# Fitting a nanobody to a DUF1330 protein

How can a binder cover greasy side chains without stranding the charges beside them? That was the problem posed by this site on a DUF1330 domain-containing protein from Halomonadaceae. Its helical surface mixed hydrophobic residues with glutamates, while a neighboring strand offered an arginine and polar backbone groups.

Target sequence: MSHVYVVGQVTVNDPERWLDYVERIPETLASWGGEVIMRGQRASTLAGQPGHPNIVMLRFPDMHAVEQWYDSPEYQALIPLRDAAAQVDLAAYEG

Starting nanobody (VHH): QVQLAESGGGLVQPGGSLRLSCSASGGTFFPLLMGWYRQAPGKQRELVASIYKFKPDYTNYADSVKGRFTISRDNVEKRVYLEMNNLKPEDTAVYYCNAREDAVDYWGQGTQVTVSS

Backbone model:
């Protein structure tokens, strides 16, 4: 049943590095059952003041999978690239 | 799986203008990087302009077209445009739309642009 969703809110500073980062993500997800389910750009603000113009969303089978993915050597190795490319607020949400 | 379709090529006199359009379909997401390449007879295909989905004001241009060509995109309609002004005979080429998705480059069929008196 329930899935866990990892949501990133993103301001891209270096789009070349961001593309490189994004292209490497799917190979880090597979062992943990993760999947990219959305990449979006804010079309309108309906209420409040959203801080980031872009959103990415990953789906995992459970919180254990998220923790194993995030702590994996493969993903951890990408964090310097992620941080050089963008400002990212990243959090997990139970569905 | 990404499919690209170009339009807008044609014959124009030097100093004239054309607008190329490219639509992208068939992919799960609109590609993060799209652009235009061109190939003149006997030459290698070269980048003309590129644009990113998440930072659309970050654009790249070949030196030979800076100030004359403008790339733009419409994420809602999944289209990329190349506005070409002050065209010169050396701009004559087949222009190809390009998209990069999951580290794979996809190409359109090409549209001919001919700049001649």
């Amino acid at each position: 049943m329930s899935h866990v969703y990892v949501v990133g809110q993103v301001t891209v500073n270096d789009p070349e590095r961001w593309l490189d980062y994004v292209e490497r993500i799917p190979e880090t997800l597979a062992s943990w059952g993760g999947e990219v389910i959305m990449r979006g750009q804010r079309a309108s603000t309906l209420a409040g003041q959203p801080g980031h113009p872009n959103i990415v969303m990953l789906r995992f089978p459970d919180m254990h999978a998220v923790e194993q993915w995030y702590d994996s050597p493969e993903y951890q190795a990408l964090i310097p690239l992620r941080d050089a490319a963008a400002q990212v607020d990243l959090a997990a949400y139970e569905g | 799986q990404v499919q690209l379709a170009e339009s807008g090529g044609g014959l124009v006199q030097p100093g004239g203008s054309l607008r190329l359009s490219c639509s992208a379909s068939g992919g799960t997401f609109f590609p993060l990087l799209m652009g235009w390449y061109r190939q003149a007879p006997g030459k290698q295909r070269e980048l003309v302009a590129s644009i990113y989905k998440f930072k659309p004001d970050y654009t790249n241009y070949a030196d030979s077209v800076k100030g004359r060509f403008t790339i733009s995109r419409d994420n809602v309609e999944k289209r990329v445009y190349l506005e070409m002004n002050n065209l010169k005979p050396e701009d004559t080429a087949v222009y190809y739309c390009n998209a990069r998705e999951d580290a794979v480059d996809y190409w359109g069929q090409g549209t001919q642009v001919t700049v001649s008196s």

All structures and binding effects were computed with a model, not measured. Residues are numbered sequentially along each chain, not by an antibody scheme.

Initially, the binder's CDR1 loop lay against the target strand from Val36 to Arg39 and reached the helix at Leu19 and Val22. CDR2 spanned target Pro15 and Gln41, and CDR3 paired charges with target Glu23 and Arg39.

## Round 1: Arg100Ile

Predicted affinity fell sharply with Arg100Ile. This CDR3 arginine had formed a salt bridge with target Glu23, which isoleucine could not supply. The model found no reliable binding pose, suggesting that the charge pair helped anchor the nanobody.

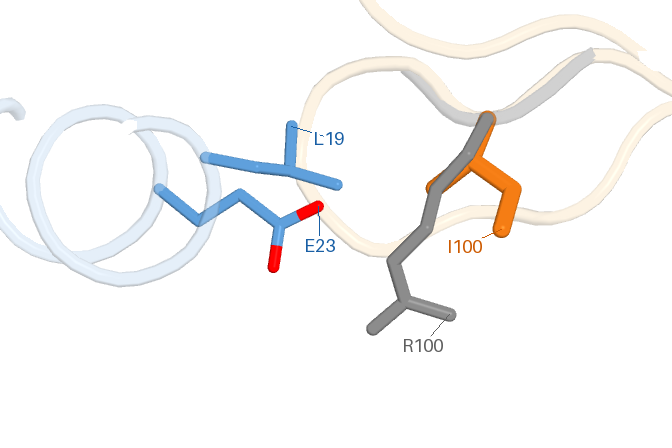
Arg100Ile overlaid on the earlier pose, with the old side chain gray, the new one orange, and target Leu19 and Glu23 blue. Dashes in these pictures mark polar contacts in a single prediction; the description keeps to bonds found in a majority of the models.

## Round 2: Phe29Val/Leu32Met/Phe54Gly

Phe29Val/Leu32Met/Phe54Gly caused a large fall in predicted affinity. Binder Phe29 had covered the target strand, Leu32 had touched Leu19, Val22 and Arg39, and Phe54 had rested against Val12, Trp18 and Asn54. No convincing complex emerged, perhaps because losing both rings removed too much hydrophobic surface.

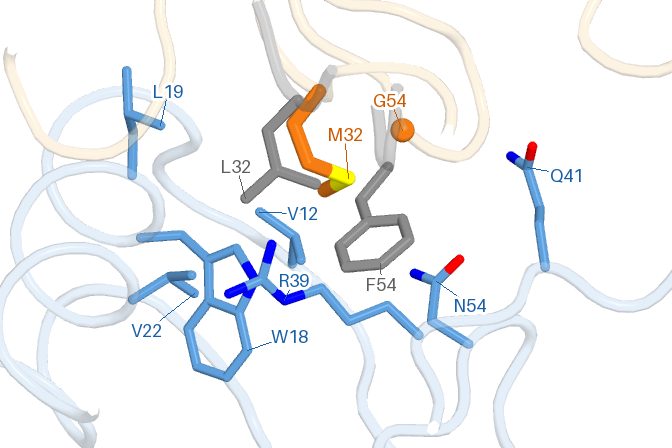
Phe54Gly and Leu32Met on the earlier pose, near target Trp18, Leu19 and Arg39.

## Round 3: Phe29Val/Phe54Trp/Arg100Tyr

With Phe29Val/Phe54Trp/Arg100Tyr, predicted affinity fell steeply. The replacements shrank the side chain on the strand, enlarged the ring by target Trp18 and removed the charge facing Glu23. That last loss echoed round 1, but no dependable pose was available to explain the result.

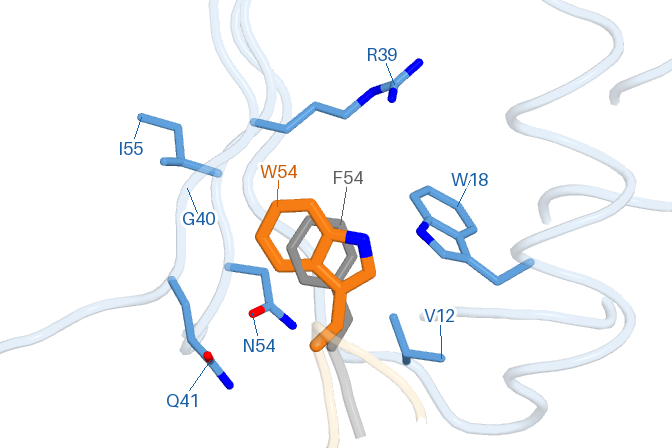
Phe54Trp on the earlier pose, near target Val12, Trp18 and Asn54.

## Round 4: Phe29Gly/Leu33Val/Pro56Leu

Phe29Gly/Leu33Val/Pro56Leu sent predicted affinity far down, leaving the binder's placement uncertain. Glycine removed the ring covering the strand, and valine shortened a side chain that had met target Leu19. Binder Pro56 had only grazed Gln41, though its rigidity may have shaped CDR2.

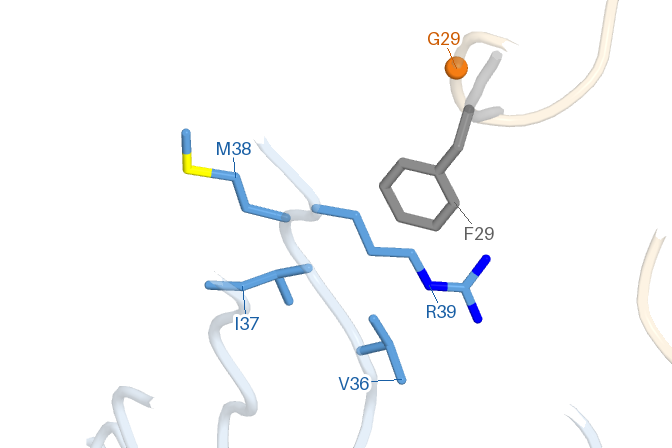
Phe29Gly on the earlier pose, beside target Val36 through Arg39.

## Round 5: Leu32Glu/Tyr58Trp/Arg100Lys

Predicted affinity dropped heavily for Leu32Glu/Tyr58Trp/Arg100Lys, with no trustworthy pose. Glutamate put a charge where leucine had met target Leu19 and Val22. Tryptophan lacked the hydroxyl of Tyr58, which had hydrogen-bonded to target Glu16, and lysine offered Glu23 a shorter partner. Any of these could have contributed.

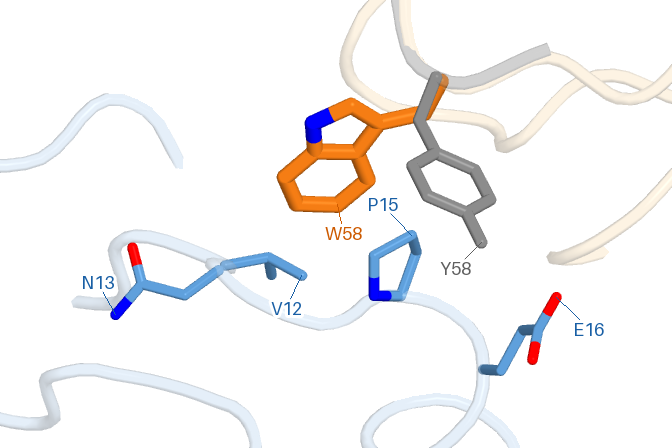
Tyr58Trp on the earlier pose, near target Pro15 and Glu16.

## Round 6: Phe29Leu/Lys53Ile/Glu101Gly

Phe29Leu/Lys53Ile/Glu101Gly raised predicted affinity and became the best design so far. Ile53 leaned on target Gln41, replacing lysine's hydrogen bonds to Arg39 and Gln41. Neither Leu29 nor Gly101 kept a consistent contact, so the former strand packing and salt bridge to Arg39 were gone. Binder Leu33 and Asn75 also lost contacts. These changes did not explain the gain.

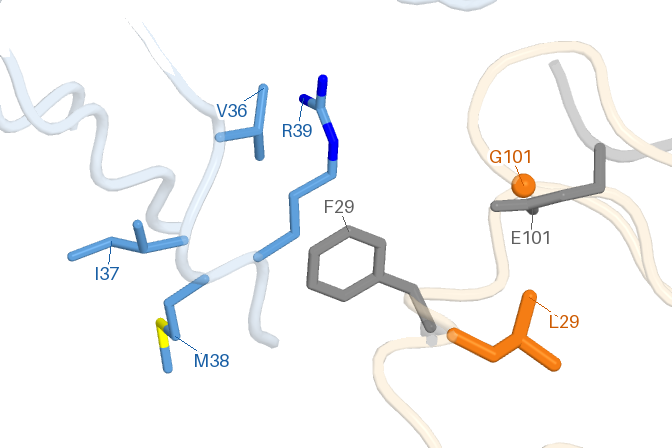
Phe29Leu and Glu101Gly beside target Val36 through Arg39.

## Round 7: Phe30Met/Asp102Trp/Ala103Gln

Adding Phe30Met/Asp102Trp/Ala103Gln lowered predicted affinity greatly. Trp102 spread over target Val22, Ile25, Pro26 and Val36, but sacrificed aspartate's salt bridge to Arg39. Met30 also lost touch with Arg39, while Gln103 left Glu23 and merely brushed Pro26. The added hydrophobic contact apparently could not cover these losses.

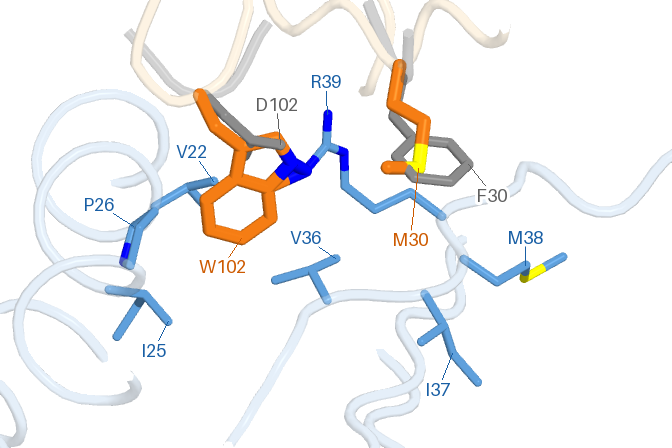
Asp102Trp and Phe30Met near target Pro26, Ile37 and Arg39.

## Round 8: Phe30Ala

Predicted affinity rose with Phe30Ala alone, and it was carried forward. The ring had rested on target Ile37, Met38 and Arg39, whereas alanine hydrogen-bonded to Arg39 through its own backbone. A smaller side chain probably let CDR1 settle closer, outweighing some lost packing between binder Arg100 and target Glu23.

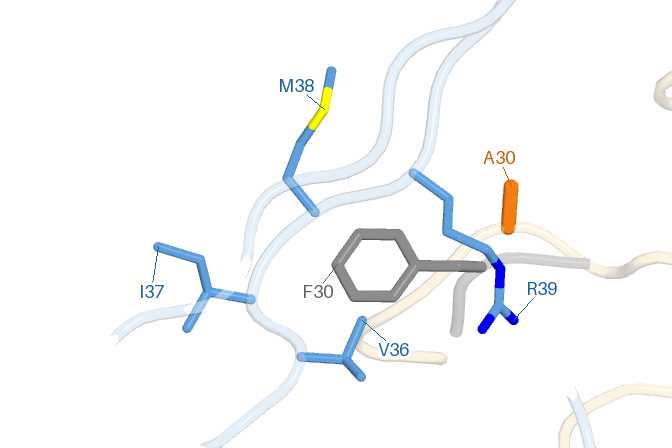
Phe30Ala beside target Val36 through Arg39.

## Round 9: Ile53Leu/Asp102Ser/Ala103Val

Ile53Leu/Asp102Ser/Ala103Val reduced predicted affinity. Leu53 gained a backbone hydrogen bond to target Gln41, but Ser102 lost the Arg39 salt bridge and Val103 let go of Glu23. Binder Lys55 also moved from target Val12 toward Arg42 and Pro53. The loosened CDR3 was a plausible cause.

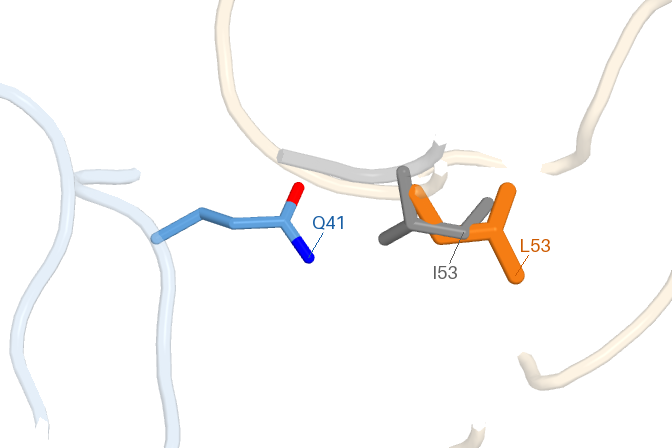
Ile53Leu beside target Gln41.

## Round 10: Tyr52Phe/Ile53Tyr/Arg100Asn

A steep fall in predicted affinity followed Tyr52Phe/Ile53Tyr/Arg100Asn. Position 52 kept a ring suited to target Pro15 and Leu19, and position 53 grew beside Gln41. Asparagine could not preserve the Glu23 salt bridge, and as with earlier Arg100 replacements, the model could not place the binder reliably.

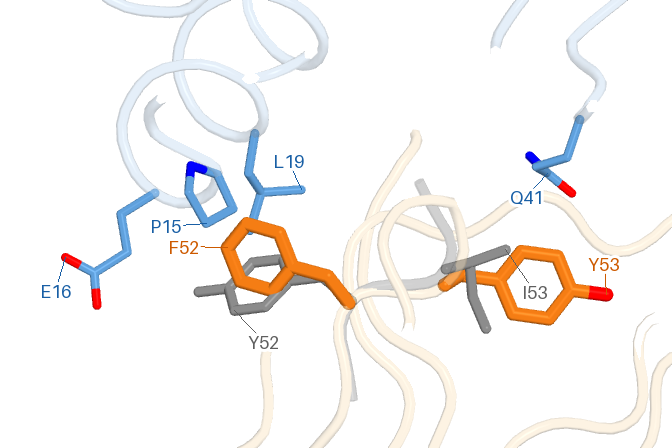
Tyr52Phe and Ile53Tyr on the earlier pose, near target Pro15, Leu19 and Gln41.

## Round 11: Ala103Ile

On its own, Ala103Ile cut predicted affinity sharply. Alanine had nestled against target Glu23 and offered it a backbone hydrogen bond, while isoleucine made no lasting contact. Its branched bulk likely held the loop away from the helix.

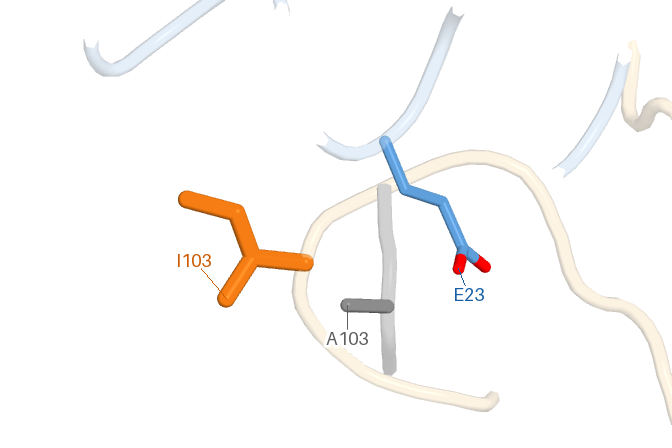
Ala103Ile beside target Glu23.

## Round 12: Asp102Val

Predicted affinity plunged with Asp102Val. Valine could not reproduce the salt bridge to target Arg39, and no clear pose remained. Either the missing charge or branching close to the backbone could have disturbed CDR3.

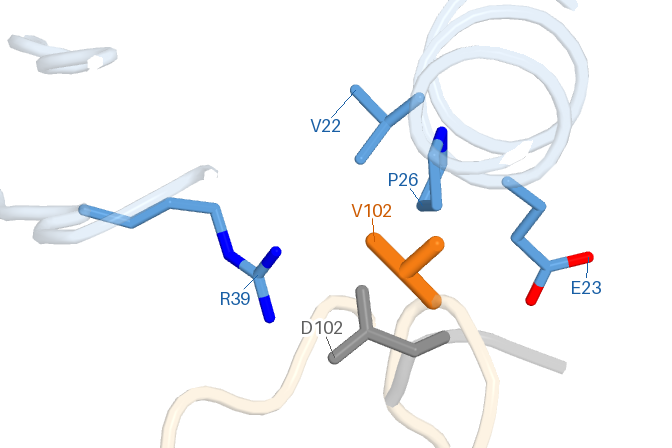
Asp102Val on the earlier pose, near target Glu23, Pro26 and Arg39.

## Round 13: Leu32Val/Phe54Trp/Tyr58Asn

Leu32Val/Phe54Trp/Tyr58Asn left predicted affinity about level and was not kept. Val32 and Asn58 retained their predecessors' partners, while Trp54 stayed on target Val12 and Trp18 and traded Pro15 and Leu19 for Val10, Arg39 and Gly40. New CDR1 hydrogen bonds to the strand may have offset the loss of binder Asp102's salt bridge.

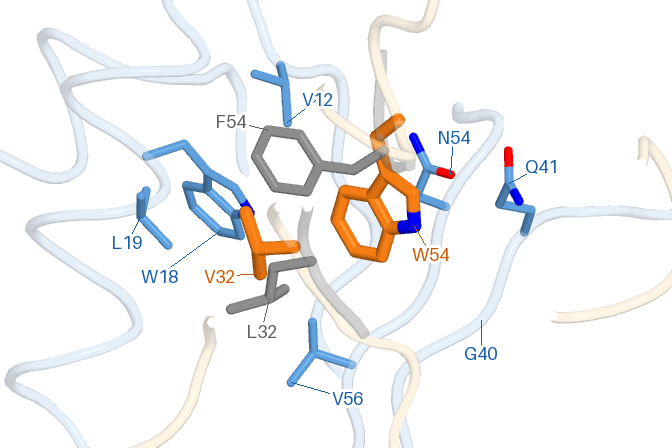
Phe54Trp and Leu32Val near target Val12, Trp18 and Leu19.

## Round 14: Asp102Leu

Asp102Leu brought a large fall in predicted affinity. The partner for target Arg39 was again missing, as was any credible pose. Since leucine branches farther from the backbone than valine, swapping a charge for a hydrophobic group seemed the likelier problem in both rounds.

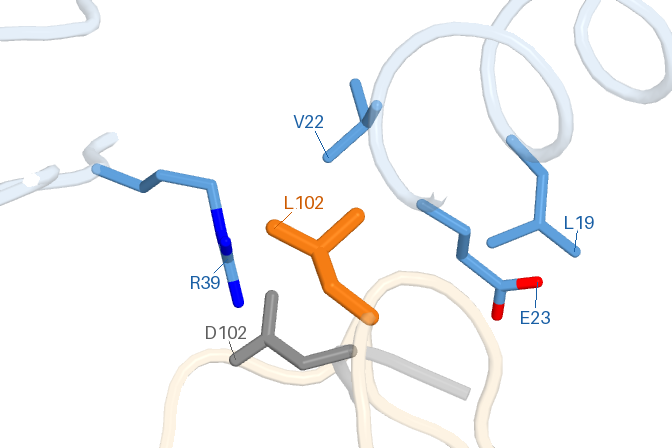
Asp102Leu on the earlier pose, near target Val22, Glu23 and Arg39.

## Round 15: Ala30His/Tyr52Asn/Phe54Leu

With Ala30His/Tyr52Asn/Phe54Leu, predicted affinity fell far, and the binder adopted a different pose. His30 met target Gln41 instead of bonding to Arg39. Asn52 bonded to the backbone of Val12 and Asn13, and Leu54 moved to Gln41 and Pro53. The lost rings may have been holding CDR2 against the helix.

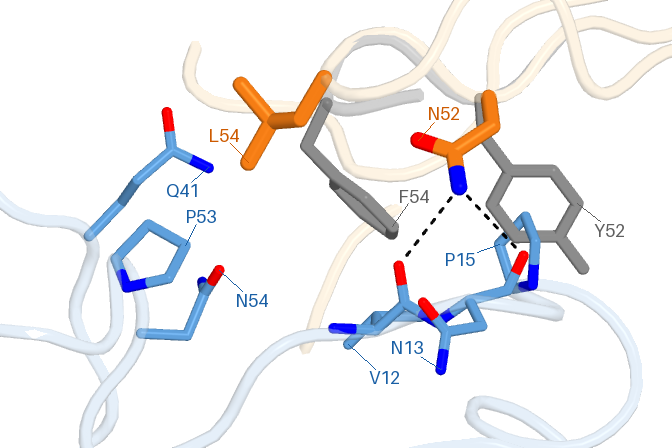
Phe54Leu and Tyr52Asn near target Val12, Pro15 and Gln41, with the old binder laid onto the new pose.

## Round 16: Leu29Ile/Leu32Tyr/Ile53Met

Predicted affinity declined with Leu29Ile/Leu32Tyr/Ile53Met. In the best design so far, Leu29 lay along the target strand, and Ile29 kept that contact except at Met38. Met53 still only skimmed Gln41, while Tyr32 added a hydrogen bond to Glu23. The contacts offered no clear cause, although tyrosine may have crowded the helix.

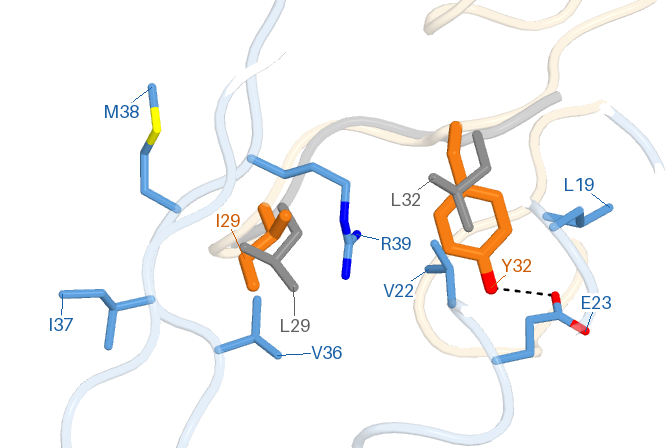
Leu32Tyr and Leu29Ile near target Glu23 and Val36 through Arg39.

## Round 17: Leu29Ile/Tyr52Phe/Lys55Phe

Leu29Ile/Tyr52Phe/Lys55Phe lifted predicted affinity, and all three replacements were kept. Ile29 and Phe52 preserved the existing packing. Phe55 gave up lysine's hydrogen bond to the target Val12 backbone but stayed against Val12 and Pro15, nonpolar neighbors that plausibly preferred a ring.

Elsewhere, binder Leu33 regained Leu19, Asn60 bonded to Glu16, and Phe54 switched its backbone bond from Asn54 to Gln41, while Asp102 lost its salt bridge. No single replacement could be credited.

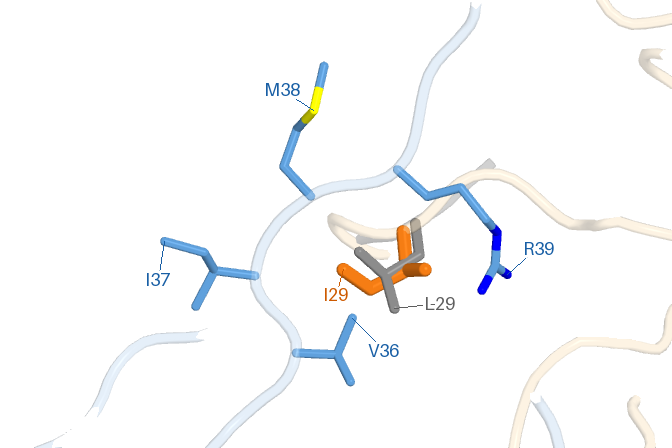
Leu29Ile beside target Val36 through Arg39.

## Round 18: Phe52Tyr/Gly101Leu/Ala103Gly

Phe52Tyr/Gly101Leu/Ala103Gly drove predicted affinity sharply down. Tyr52 kept the same neighbors, Gly103 bonded to target Glu23, and Asp102 recovered its salt bridge. However, binder positions 101 and 30 both lost their backbone hydrogen bonds to Arg39, suggesting that leucine obstructed a close fit around it.

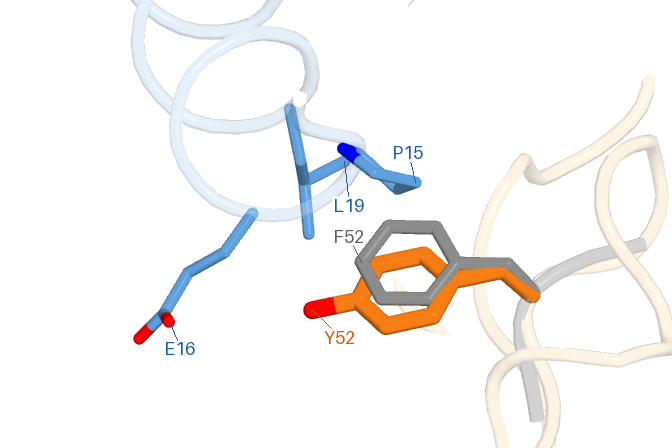
Phe52Tyr beside target Pro15, Glu16 and Leu19.

## Round 19: Ile29Val/Leu32Phe/Tyr58Leu

Predicted affinity fell substantially with Ile29Val/Leu32Phe/Tyr58Leu. Val29 no longer reached target Met38 or Arg39, Phe32 extended to Glu23 and Arg39, and Leu58 touched Glu16 as well as Pro15. The pose shifted, taking binder Phe52 from Pro15 and Glu16 toward Trp18 and Val22, possibly to accommodate the ring at position 32.

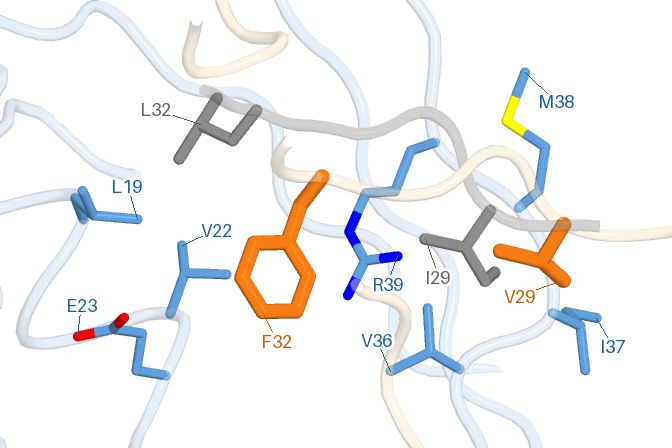
Leu32Phe and Ile29Val near target Leu19, Glu23 and Val36 through Arg39.

## What this target wants from a binder

The best design overall came from round 17 and carried Phe29Ile/Phe30Ala/Tyr52Phe/Lys53Ile/Lys55Phe/Glu101Gly. Its interface was modelled with confidence, and its predicted affinity was far above the starting design's.

Final sequence: QVQLAESGGGLVQPGGSLRLSCSASGGTIAPLLMGWYRQAPGKQRELVASIFIFFPDYTNYADSVKGRFTISRDNVEKRVYLEMNNLKPEDTAVYYCNARGDAVDYWGQGTQVTVSS

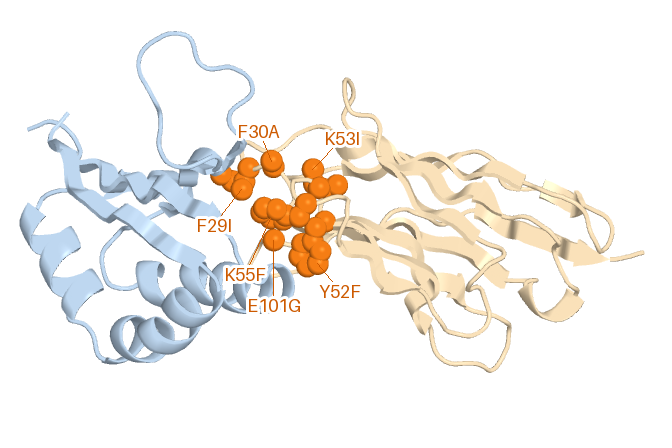
The final complex, with the target pale blue, the binder pale orange, and side chains that differ from the start as orange spheres.

The predictions favored aliphatic side chains at binder position 29, along the target strand, and at 32 and 33, around Leu19. They favored aromatic rings in CDR2, with 52 on Pro15 and Leu19, 54 by Gly40 and Gln41, and 55 on Val12 and Pro15. These preferences came from combined replacements, so each remained tentative.

Single replacements gave firmer support to alanine at 30 and 103, arginine at 100 opposite target Glu23, and aspartate at 102, although its salt bridge was absent from the final model. Small residues at 30 and 101 appeared to let the binder's backbone reach target Arg39.

The predictions argued against replacing Arg100, making 102 hydrophobic or enlarging 103, and less certainly against bulk at 101 or a ring or negative charge at 32.